The target is a DUF4174 domain-containing protein from a Rhodospirillales bacterium.

Target sequence: MLWITGLLGILITSPLIGSTEVNLDLMENYLWKNRILLVFSPTQKNPHLLNQRSWISKNRPGFDDRHLLVFEIVNNNVLLRLGVSAVKHNASVLRSQFSVKKDQFRSILIGKDGTIKYDRPIPVDPCYLFGLIDLMPMRRQEIYNNSEFVGCIE

Starting nanobody, numbered sequentially along the chain: QVQLVESGGGLVQAGGSLRLSCAVSGRTPSLLAAGWFRQAPGKEREFVAGIIFRKGSTYVADSAKGRFTISRDNAKNSVYLQMDSLKPEDTALYYCAAVALRGSDSSGPLFLTIYWGQGTQVTVSS

Structure prediction before any mutation:
């Protein structure tokens, strides 16, 4: 049956259909709700990853105030380091989406509008990161609506 | 090529209701989501509500939660904002926005383009 050959190809291409949906995955779950920091690392012992973790741990209240989720993509795993989300994400798909090589460290900031605001192969200082976020229109309205400002801790 | 036209704004007393409509016309690329934003005098543009077309999921900002509902009528190419229990602080120019992939580029999955309408005024008197 001609449909059967297409069916076998469909089974092989089902990951392609799923890959297309996963390409939209961050937008569909976080658009206008959260800012996202993606931290890509080749290994759990990478010096850049360890530095990034230390900085993040010192500044949890500032991340929370900015609705900032932190996902770590290490080797083949995705871990939610900071924030709240029940959604599972795929490491190889995220690496493909952001053109991140397996042996590369990358820190990528995604705004609430779904666009990349920062993308560098070194860890990002939370004070610098918060400075970028605090200039964004949606963040300035959040600050205006809130009587208290949460800064960074150096 | 994509045009968004808002309607349904007006003057309403506190506690009242309005339904805003956003008609999408023109040659539409793969639209992924739509939302409503508002801007009061002297303030930045503020997110109000959004809808993801493929999943049908919605999100409403804390200031409007429980009072505003976003929906889509795919047959009419329209997005709606039902606003109930209106307050004077809801007074603003309300904008419709639509989100599409820019250039259909699979190598840059977060290259999104936002199309904006001209806005419709909502005024809530006390």
């Amino acid at each position: 049956m001609l449909w059967i050959t297409g069916l076998l190809g469909i089974l092989i291409t089902s990951p392609l259909i799923g890959s297309t949906e996963v390409n939209l995955d961050l937008m569909e779950n976080y658009l206008w709700k959260n800012r996202i920091l993606l931290v890509f690392s080749p290994t759990q012992k990478n010096p850049h990853l360890l530095n990034q973790r230390s900085w993040i741990s010192k500044n949890r209240p500032g991340f929370d105030d900015r609705h900032l989720l932190v996902f770590e993509i290490v080797n083949n795993n995705v871990l939610l380091r900071l924030g709240v989300s029940a959604v599972k994400h795929n490491a190889s798909v995220l690496r493909s989406q952001f053109s991140v090589k397996k042996d590369q460290f990358r820190s990528i900031l995604i705004g609430k509008d779904g666009t990349i605001k920062y993308d560098r192969p070194i860890p990002v200082d939370p004070c610098y990161l918060f400075g970028l976020i605090d200039l964004m229109p949606m963040r300035r309205q959040e600050i205006y609506n809130n009587s208290e400002f949460v800064g960074c801790i150096e | 090529q994509v045009q968004l036209v808002e309607s349904g704004g007006g003057l309403v007393q506190a506690g009242g209701s309005l339904r805003l409509s956003c008609a999408v016309s023109g040659r539409t690329p793969s639209l992924l989501a739509a939302g409503w934003f508002r801007q009061a005098p002297g303030k930045e543009r503020e997110f109000v509500a959004g809808i993801i077309f493929r999943k049908g999921s919605t999100y409403v900002a804390d200031s409007a939660k429980g009072r505003f509902t976003i929906s889509r009528d795919n047959a009419k190419n329209s997005v709606y904002l039902q606003m109930d229990s209106l307050k004077p602080e809801d007074t603003a120019l309300y904008y419709c926005a639509a989100v599409a992939l820019r250039g259909s580029d699979s190598s840059g999955p977060l290259f999104l383009t936002i199309y904006w309408g001209q806005g419709t005024q909502v005024t809530v008197s006390s």

Every structure here is computed, and every binding outcome is inferred from those models rather than measured.

## Candidate 1

If L to V at position 32 and L to F at position 112 are introduced, the predicted verdict for binding is improvement. In CDR1, V32 keeps leucine's contact with target M27 but loses L24. In CDR3, F112 only grazes target G114, whereas leucine lay against both M27 and G114. These sparser contacts do not explain the gain. The candidate becomes the incumbent.

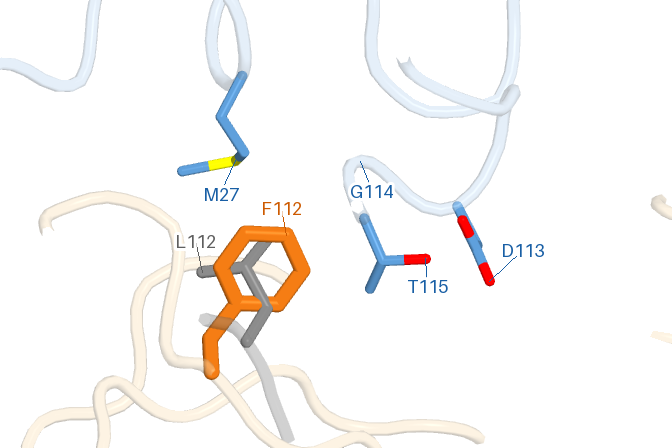
L to F at position 112, old side chain gray and new orange, with target M27, D113, G114 and T115 in blue. Throughout, dashed lines are the polar contacts of just the one model drawn; only those that persist from model to model count as bonds in the text.

## Candidate 2

Substituting I to T at position 52 and D to E at position 105 appears to impair predicted binding severely. T52 meets target E28 as isoleucine did, and E105 gains a faint contact with target I12. The pose shifts, however, and binder R54 loses its salt bridge to target E28, which may contribute. The incumbent stands.

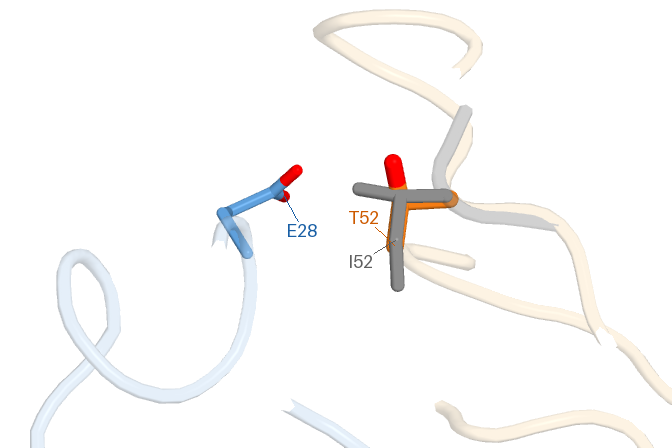
I to T at position 52 beside target E28, with the old binder laid onto the new pose.

## Candidate 3

For A to G at position 33, I to T at position 52 and L to V at position 110, the prediction amounts to an improvement. In a shifted pose, V110 forms a backbone-to-backbone hydrogen bond with target Q97, which leucine only brushed. Position 52 moves from target E28 to L31, which G33 still grazes. Smaller side chains may allow a closer approach; threonine's presence in the previous candidate suggests that context matters. All three are kept.

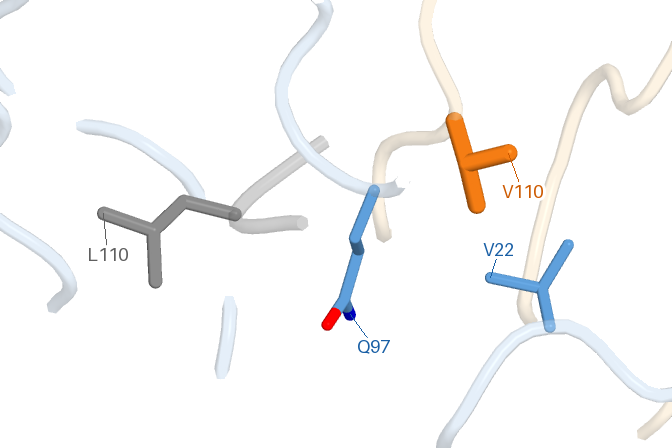
L to V at position 110 beside target V22 and Q97, with the old binder laid onto the new pose.

## Candidate 4

The binder is altered by A to G at position 34 and Y to L at position 59, and its modelled grip tightens. G34 retains the backbone hydrogen bond to target W32, while L59 rests against target W32 and K33 as tyrosine did. Binder T52 also gains contact with target E28. Less bulk around the tryptophan may improve the fit, and both substitutions carry forward.

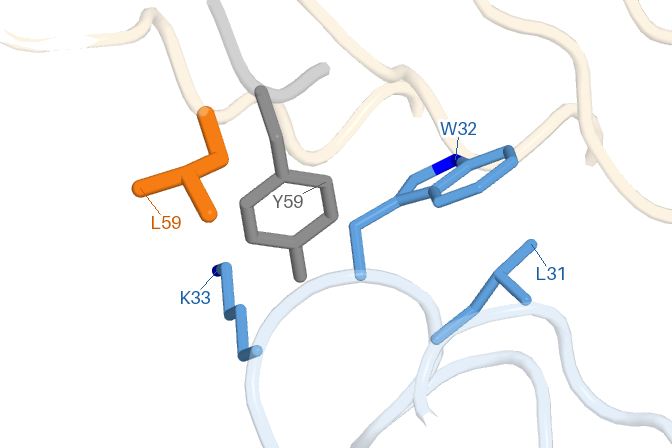
Y to L at position 59, with target L31, W32 and K33.

## Candidate 5

For G to R at position 103 and P to M at position 109, predicted binding is steady. R103 reaches target T20, where glycine had no lasting contact, and M109 lies against target F98 and S99, where proline only skimmed S99. The added contacts bring no evident benefit, and neither substitution is kept.

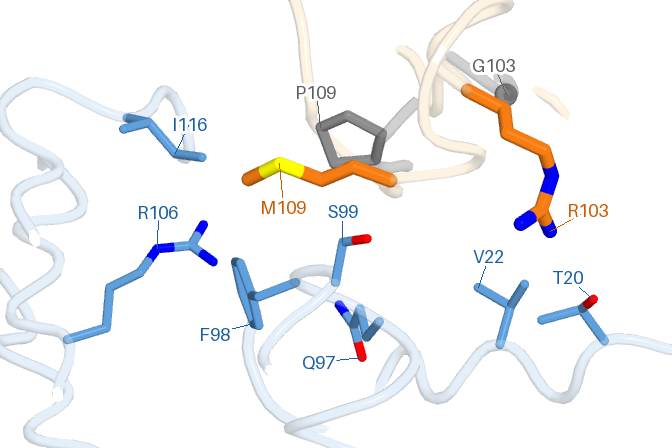
P to M at position 109 and G to R at position 103, with target T20, F98 and S99.

## Candidate 6

The variant with S to T at position 106 and P to D at position 109 seems, in the model, to bind about as strongly as the incumbent. D109 gains a hydrogen bond to target S99, while T106, like serine, finds no stable partner. The cost of desolvating aspartate may offset the new bond. The incumbent remains.

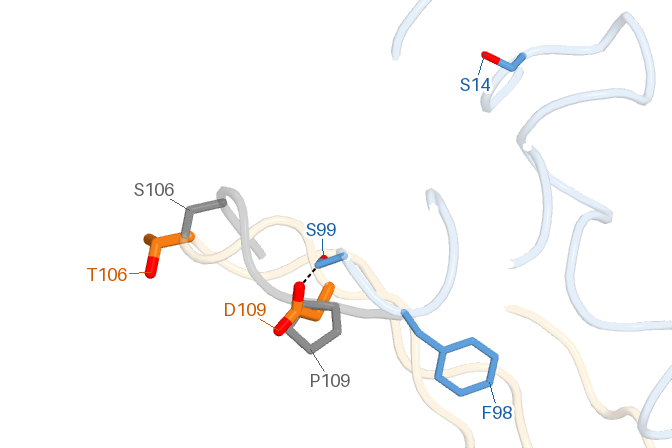
P to D at position 109 and S to T at position 106, with target S14, F98 and S99.

## Candidate 7

If G to T at position 33 and F to Q at position 112 are introduced, the computed verdict is severe impairment. In the incumbent, G33 grazes target L31 and F112 now covers target L24 and M27. The variant cannot be placed reliably and is discarded. Threonine may crowd the interface, or polar glutamine may suit the hydrophobic patch poorly.

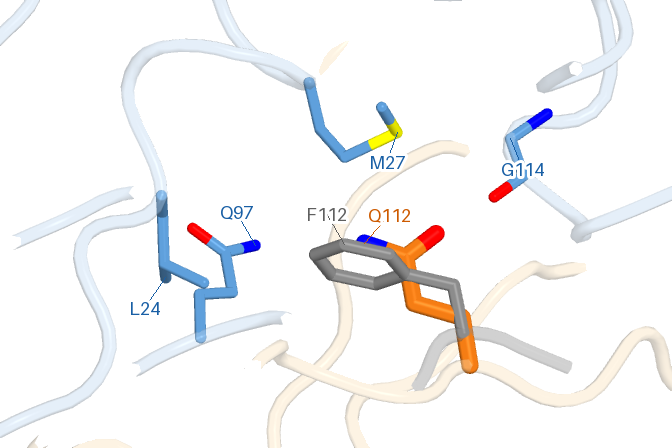
F to Q at position 112, laid onto the incumbent's pose near target L24 and M27.

## Candidate 8

Substituting S to M at position 30 and T to N at position 52 appears to impair predicted binding. M30 gains contact with target L24. N52 still meets target L31 but hydrogen-bonds to the backbone of M27 and E28, giving up threonine's packing against E28. Binder R54 and K55 lose their backbone hydrogen bonds to target E28, and R54 its salt bridge to target D25. This disturbance of CDR2 plausibly outweighs the gain, and both substitutions are dropped.

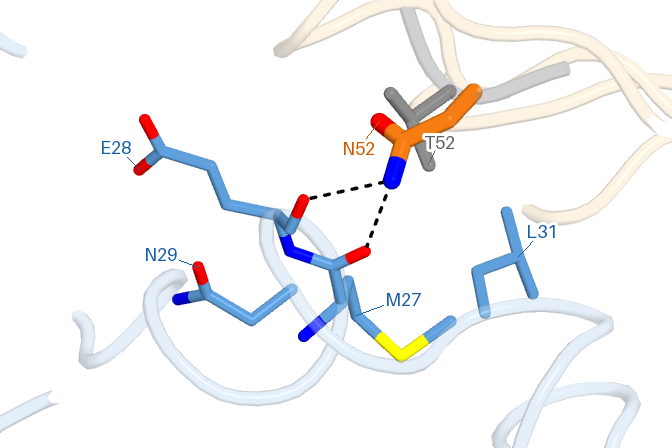
T to N at position 52, with target M27, E28, N29 and L31.

## Candidate 9

In sum, L to V at position 59 with P to M at position 109 is a predicted improvement. V59 preserves the contacts with target W32 and K33. M109 reaches target F98, a favorable pairing of sulfur and aromatic ring, and binder S107 gains a backbone hydrogen bond to target S99. Since methionine also featured in the neutral candidate 5, its companion substitution probably matters. Both enter the incumbent.

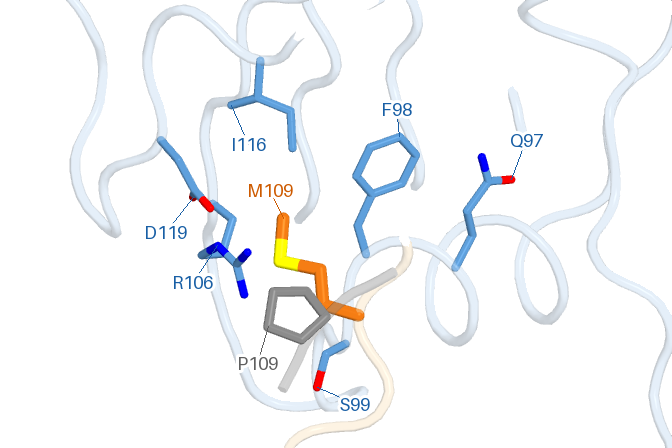
P to M at position 109, with target Q97, F98 and S99.

## Candidate 10

The binder is altered by V to Y at position 110 and T to V at position 113, leaving its predicted grip as it was. Y110 keeps the contact with target V22 and the main-chain hydrogen bond with Q97, which requires no particular side chain. Position 113 still only brushes target T115. Neither substitution is adopted.

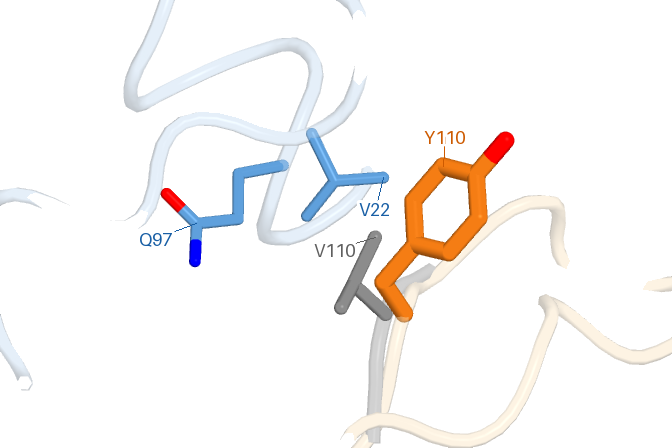
V to Y at position 110, with target V22 and Q97.

## Candidate 11

For G to Y at position 50 and R to M at position 54, expected binding is much lower. In the incumbent, G50 lightly touches target W32 and R54 engages target E28. The variant has no dependable pose, so explanations are tentative: tyrosine may obstruct the tryptophan, and methionine removes a positive charge near an acidic surface. The incumbent holds.

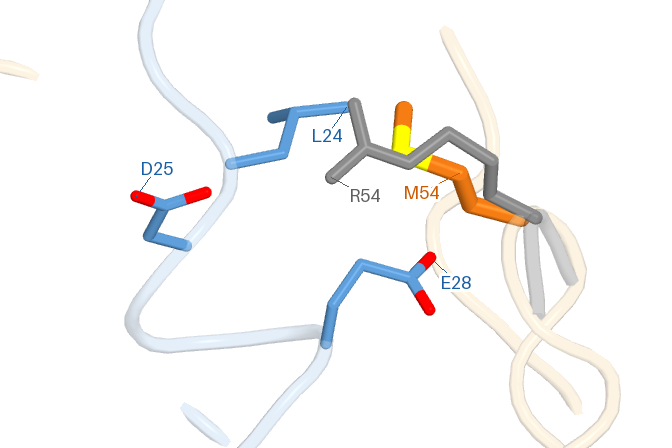
R to M at position 54, laid onto the incumbent's pose near target L24, D25 and E28.

## Candidate 12

The variant with G to F at position 33 and F to S at position 112 is predicted to bind far less strongly than the incumbent. Its placement is uncertain, and it is set aside. As in candidate 7, bulk is added beside target L31 while the ring covering target L24 and M27 is removed, so the two effects cannot be separated.

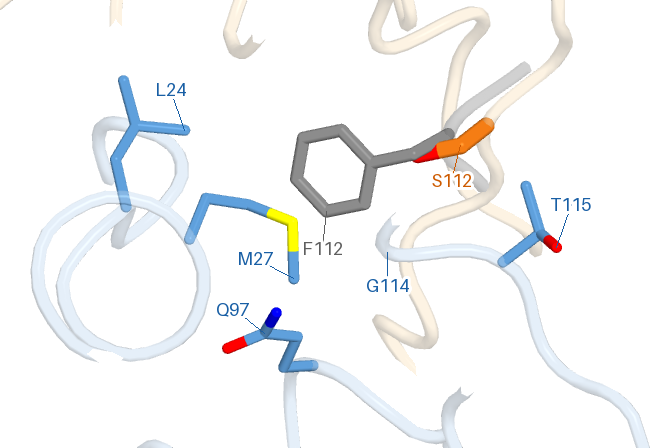
F to S at position 112, laid onto the incumbent's pose near target L24 and M27.

## Candidate 13

If T to Q at position 58 and V to Y at position 110 are introduced, the predicted verdict is no change. Q58 loses a marginal contact with target K33. Y110 leaves target V22 for a broad patch including target L26, M27, F98 and I116, and hydrogen-bonds to the backbone of target G114. Binder S107 loses its bond to target S99, perhaps offsetting this. The incumbent is retained.

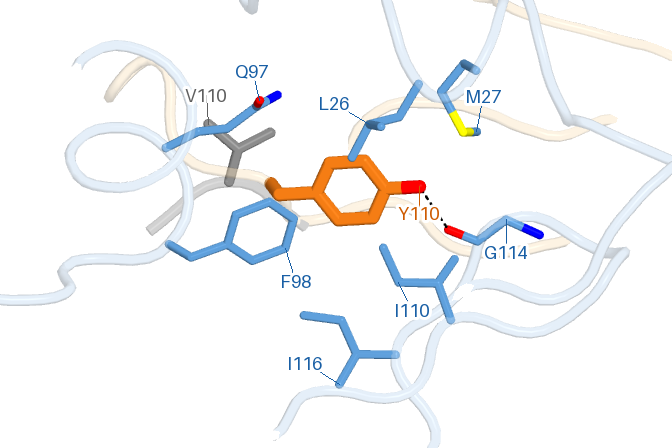
V to Y at position 110, with target L26, M27, Q97, F98, G114 and I116.

## Candidate 14

Substituting R to S at position 54 and S to T at position 57 appears to have no effect on modelled binding. S54 largely releases target E28, while T57 turns a slight contact with that glutamate into a hydrogen bond. One may compensate for the other, and arginine is apparently dispensable in this setting. Neither is carried forward.

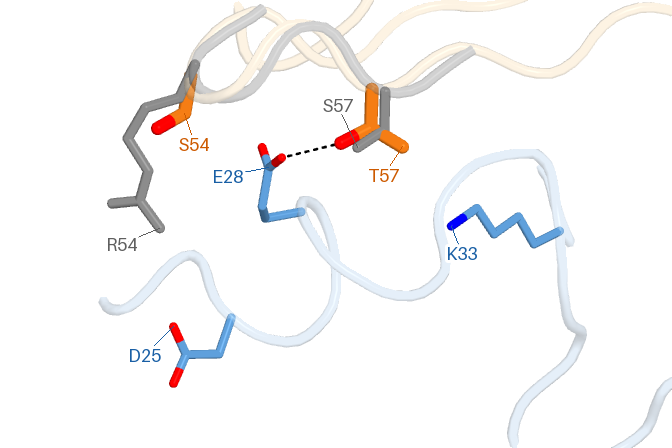
R to S at position 54 and S to T at position 57, with target D25, E28 and K33.

## Candidate 15

Taken together, G to S at position 34 and T to S at position 113 are predicted to be a neutral change. S34 preserves the backbone hydrogen bond to target W32, suggesting room for a small side chain, and S113 stays at the edge of target T115. The incumbent is unchanged.

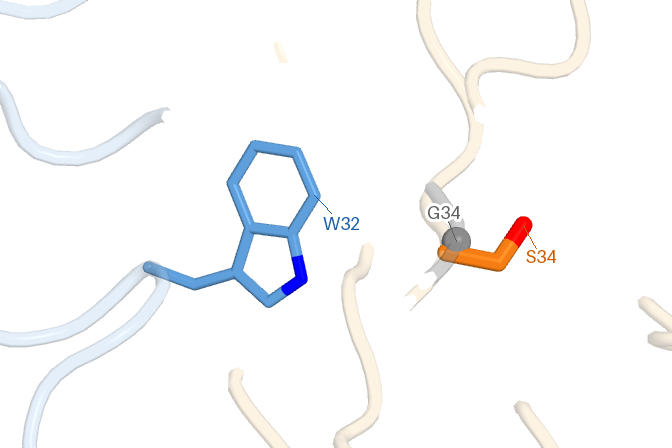
G to S at position 34, with target W32.

## Candidate 16

The binder is altered by G to V at position 34 and K to W at position 55, and its computed grip loosens greatly. Backbone hydrogen bonds are lost from position 34 to target W32 and from position 55 to target E28, although W55 still lies against E28. CDR3 also loses contacts with target V22 and F98. Branched valine may not fit where glycine, alanine and serine do, but W55 could share responsibility. Both are rejected.

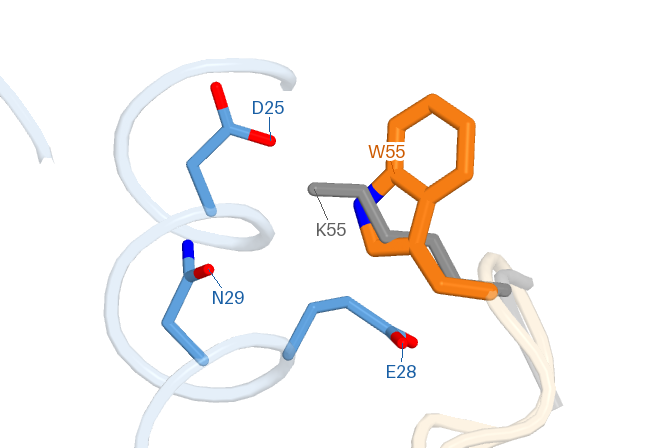
K to W at position 55, with target D25, E28 and N29.

## Candidate 17

For G to M at position 35, I to A at position 51 and F to L at position 53, predicted binding is far lower. In the incumbent, G35 borders target W32, the I51 backbone hydrogen-bonds to it, and F53 skims target E28. No reliable pose emerges for the variant, which is discarded. Methionine may occupy the tryptophan's space, or the smaller residues may destabilize CDR2.

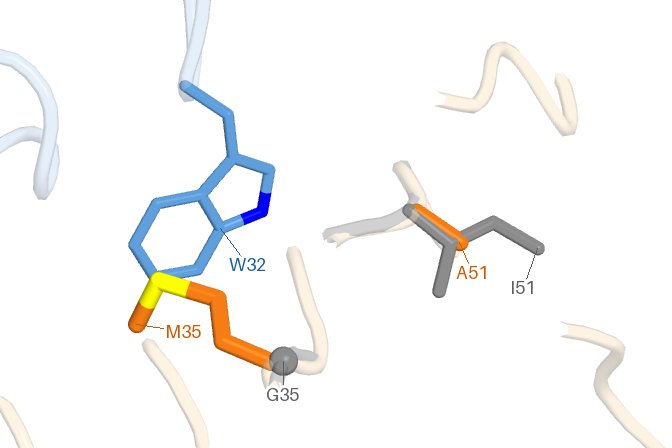
I to A at position 51 and G to M at position 35, laid onto the incumbent's pose near target W32.

## Candidate 18

The variant with V to I at position 110 and I to V at position 114 seems, by prediction, to bind about as strongly as the incumbent. Binder I110 reproduces valine's contacts with target V22 and Q97, and V114 settles against target D113, which isoleucine only grazed. These conservative substitutions are not kept.

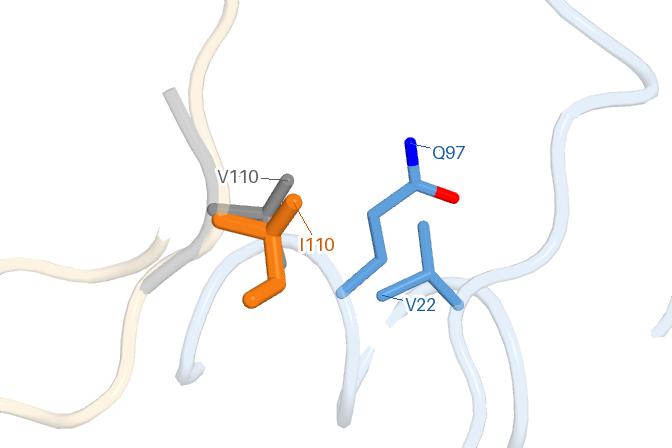
V to I at position 110, with target V22 and Q97.

## What the predictions favor

Candidate 9 is the best design, with a confidently modelled interface and far better predicted binding than the start. Its substituted residues are V32, G33, G34, T52, V59, M109, V110 and F112.

Final sequence: QVQLVESGGGLVQAGGSLRLSCAVSGRTPSLVGGGWFRQAPGKEREFVAGITFRKGSTVVADSAKGRFTISRDNAKNSVYLQMDSLKPEDTALYYCAAVALRGSDSSGMVFFTIYWGQGTQVTVSS

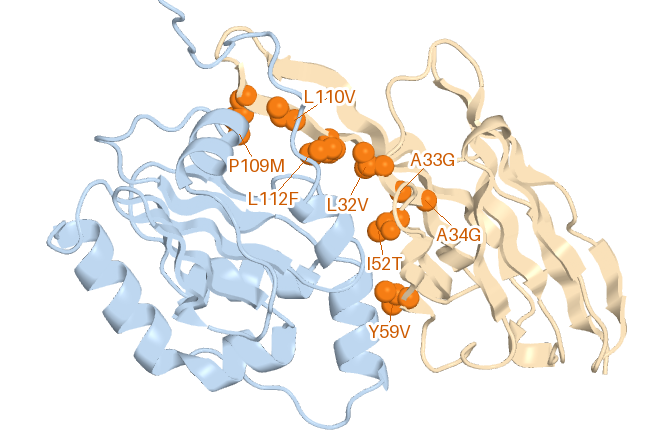
The final complex, with the target pale blue, the binder pale orange and side chains that differ from the start as orange spheres.

The predictions favor a hydrophobic enclosure for target W32, built from binder F37, F47, V59 and V99, with backbone hydrogen bonds from positions 34 and 51. Target E28 takes hydrogen bonds from binder T52 and the backbone at 54 and 55, while binder E44, never varied, pairs with target R140. Nonpolar residues suit the remaining patches: binder V32 and F112 against target L24 and M27, and binder M109 against target F98. Binder position 110 accepts valine, isoleucine or tyrosine, each keeping the backbone bond to target Q97.

Although no substitution is tested alone, the predictions favor small residues at binder positions 33, 34, 35 and 50, near target L31 and W32. They weigh against designs that put bulky or branched side chains there, place a polar residue at 112, or disrupt CDR2's hydrogen bonds to target E28 without adequate replacement.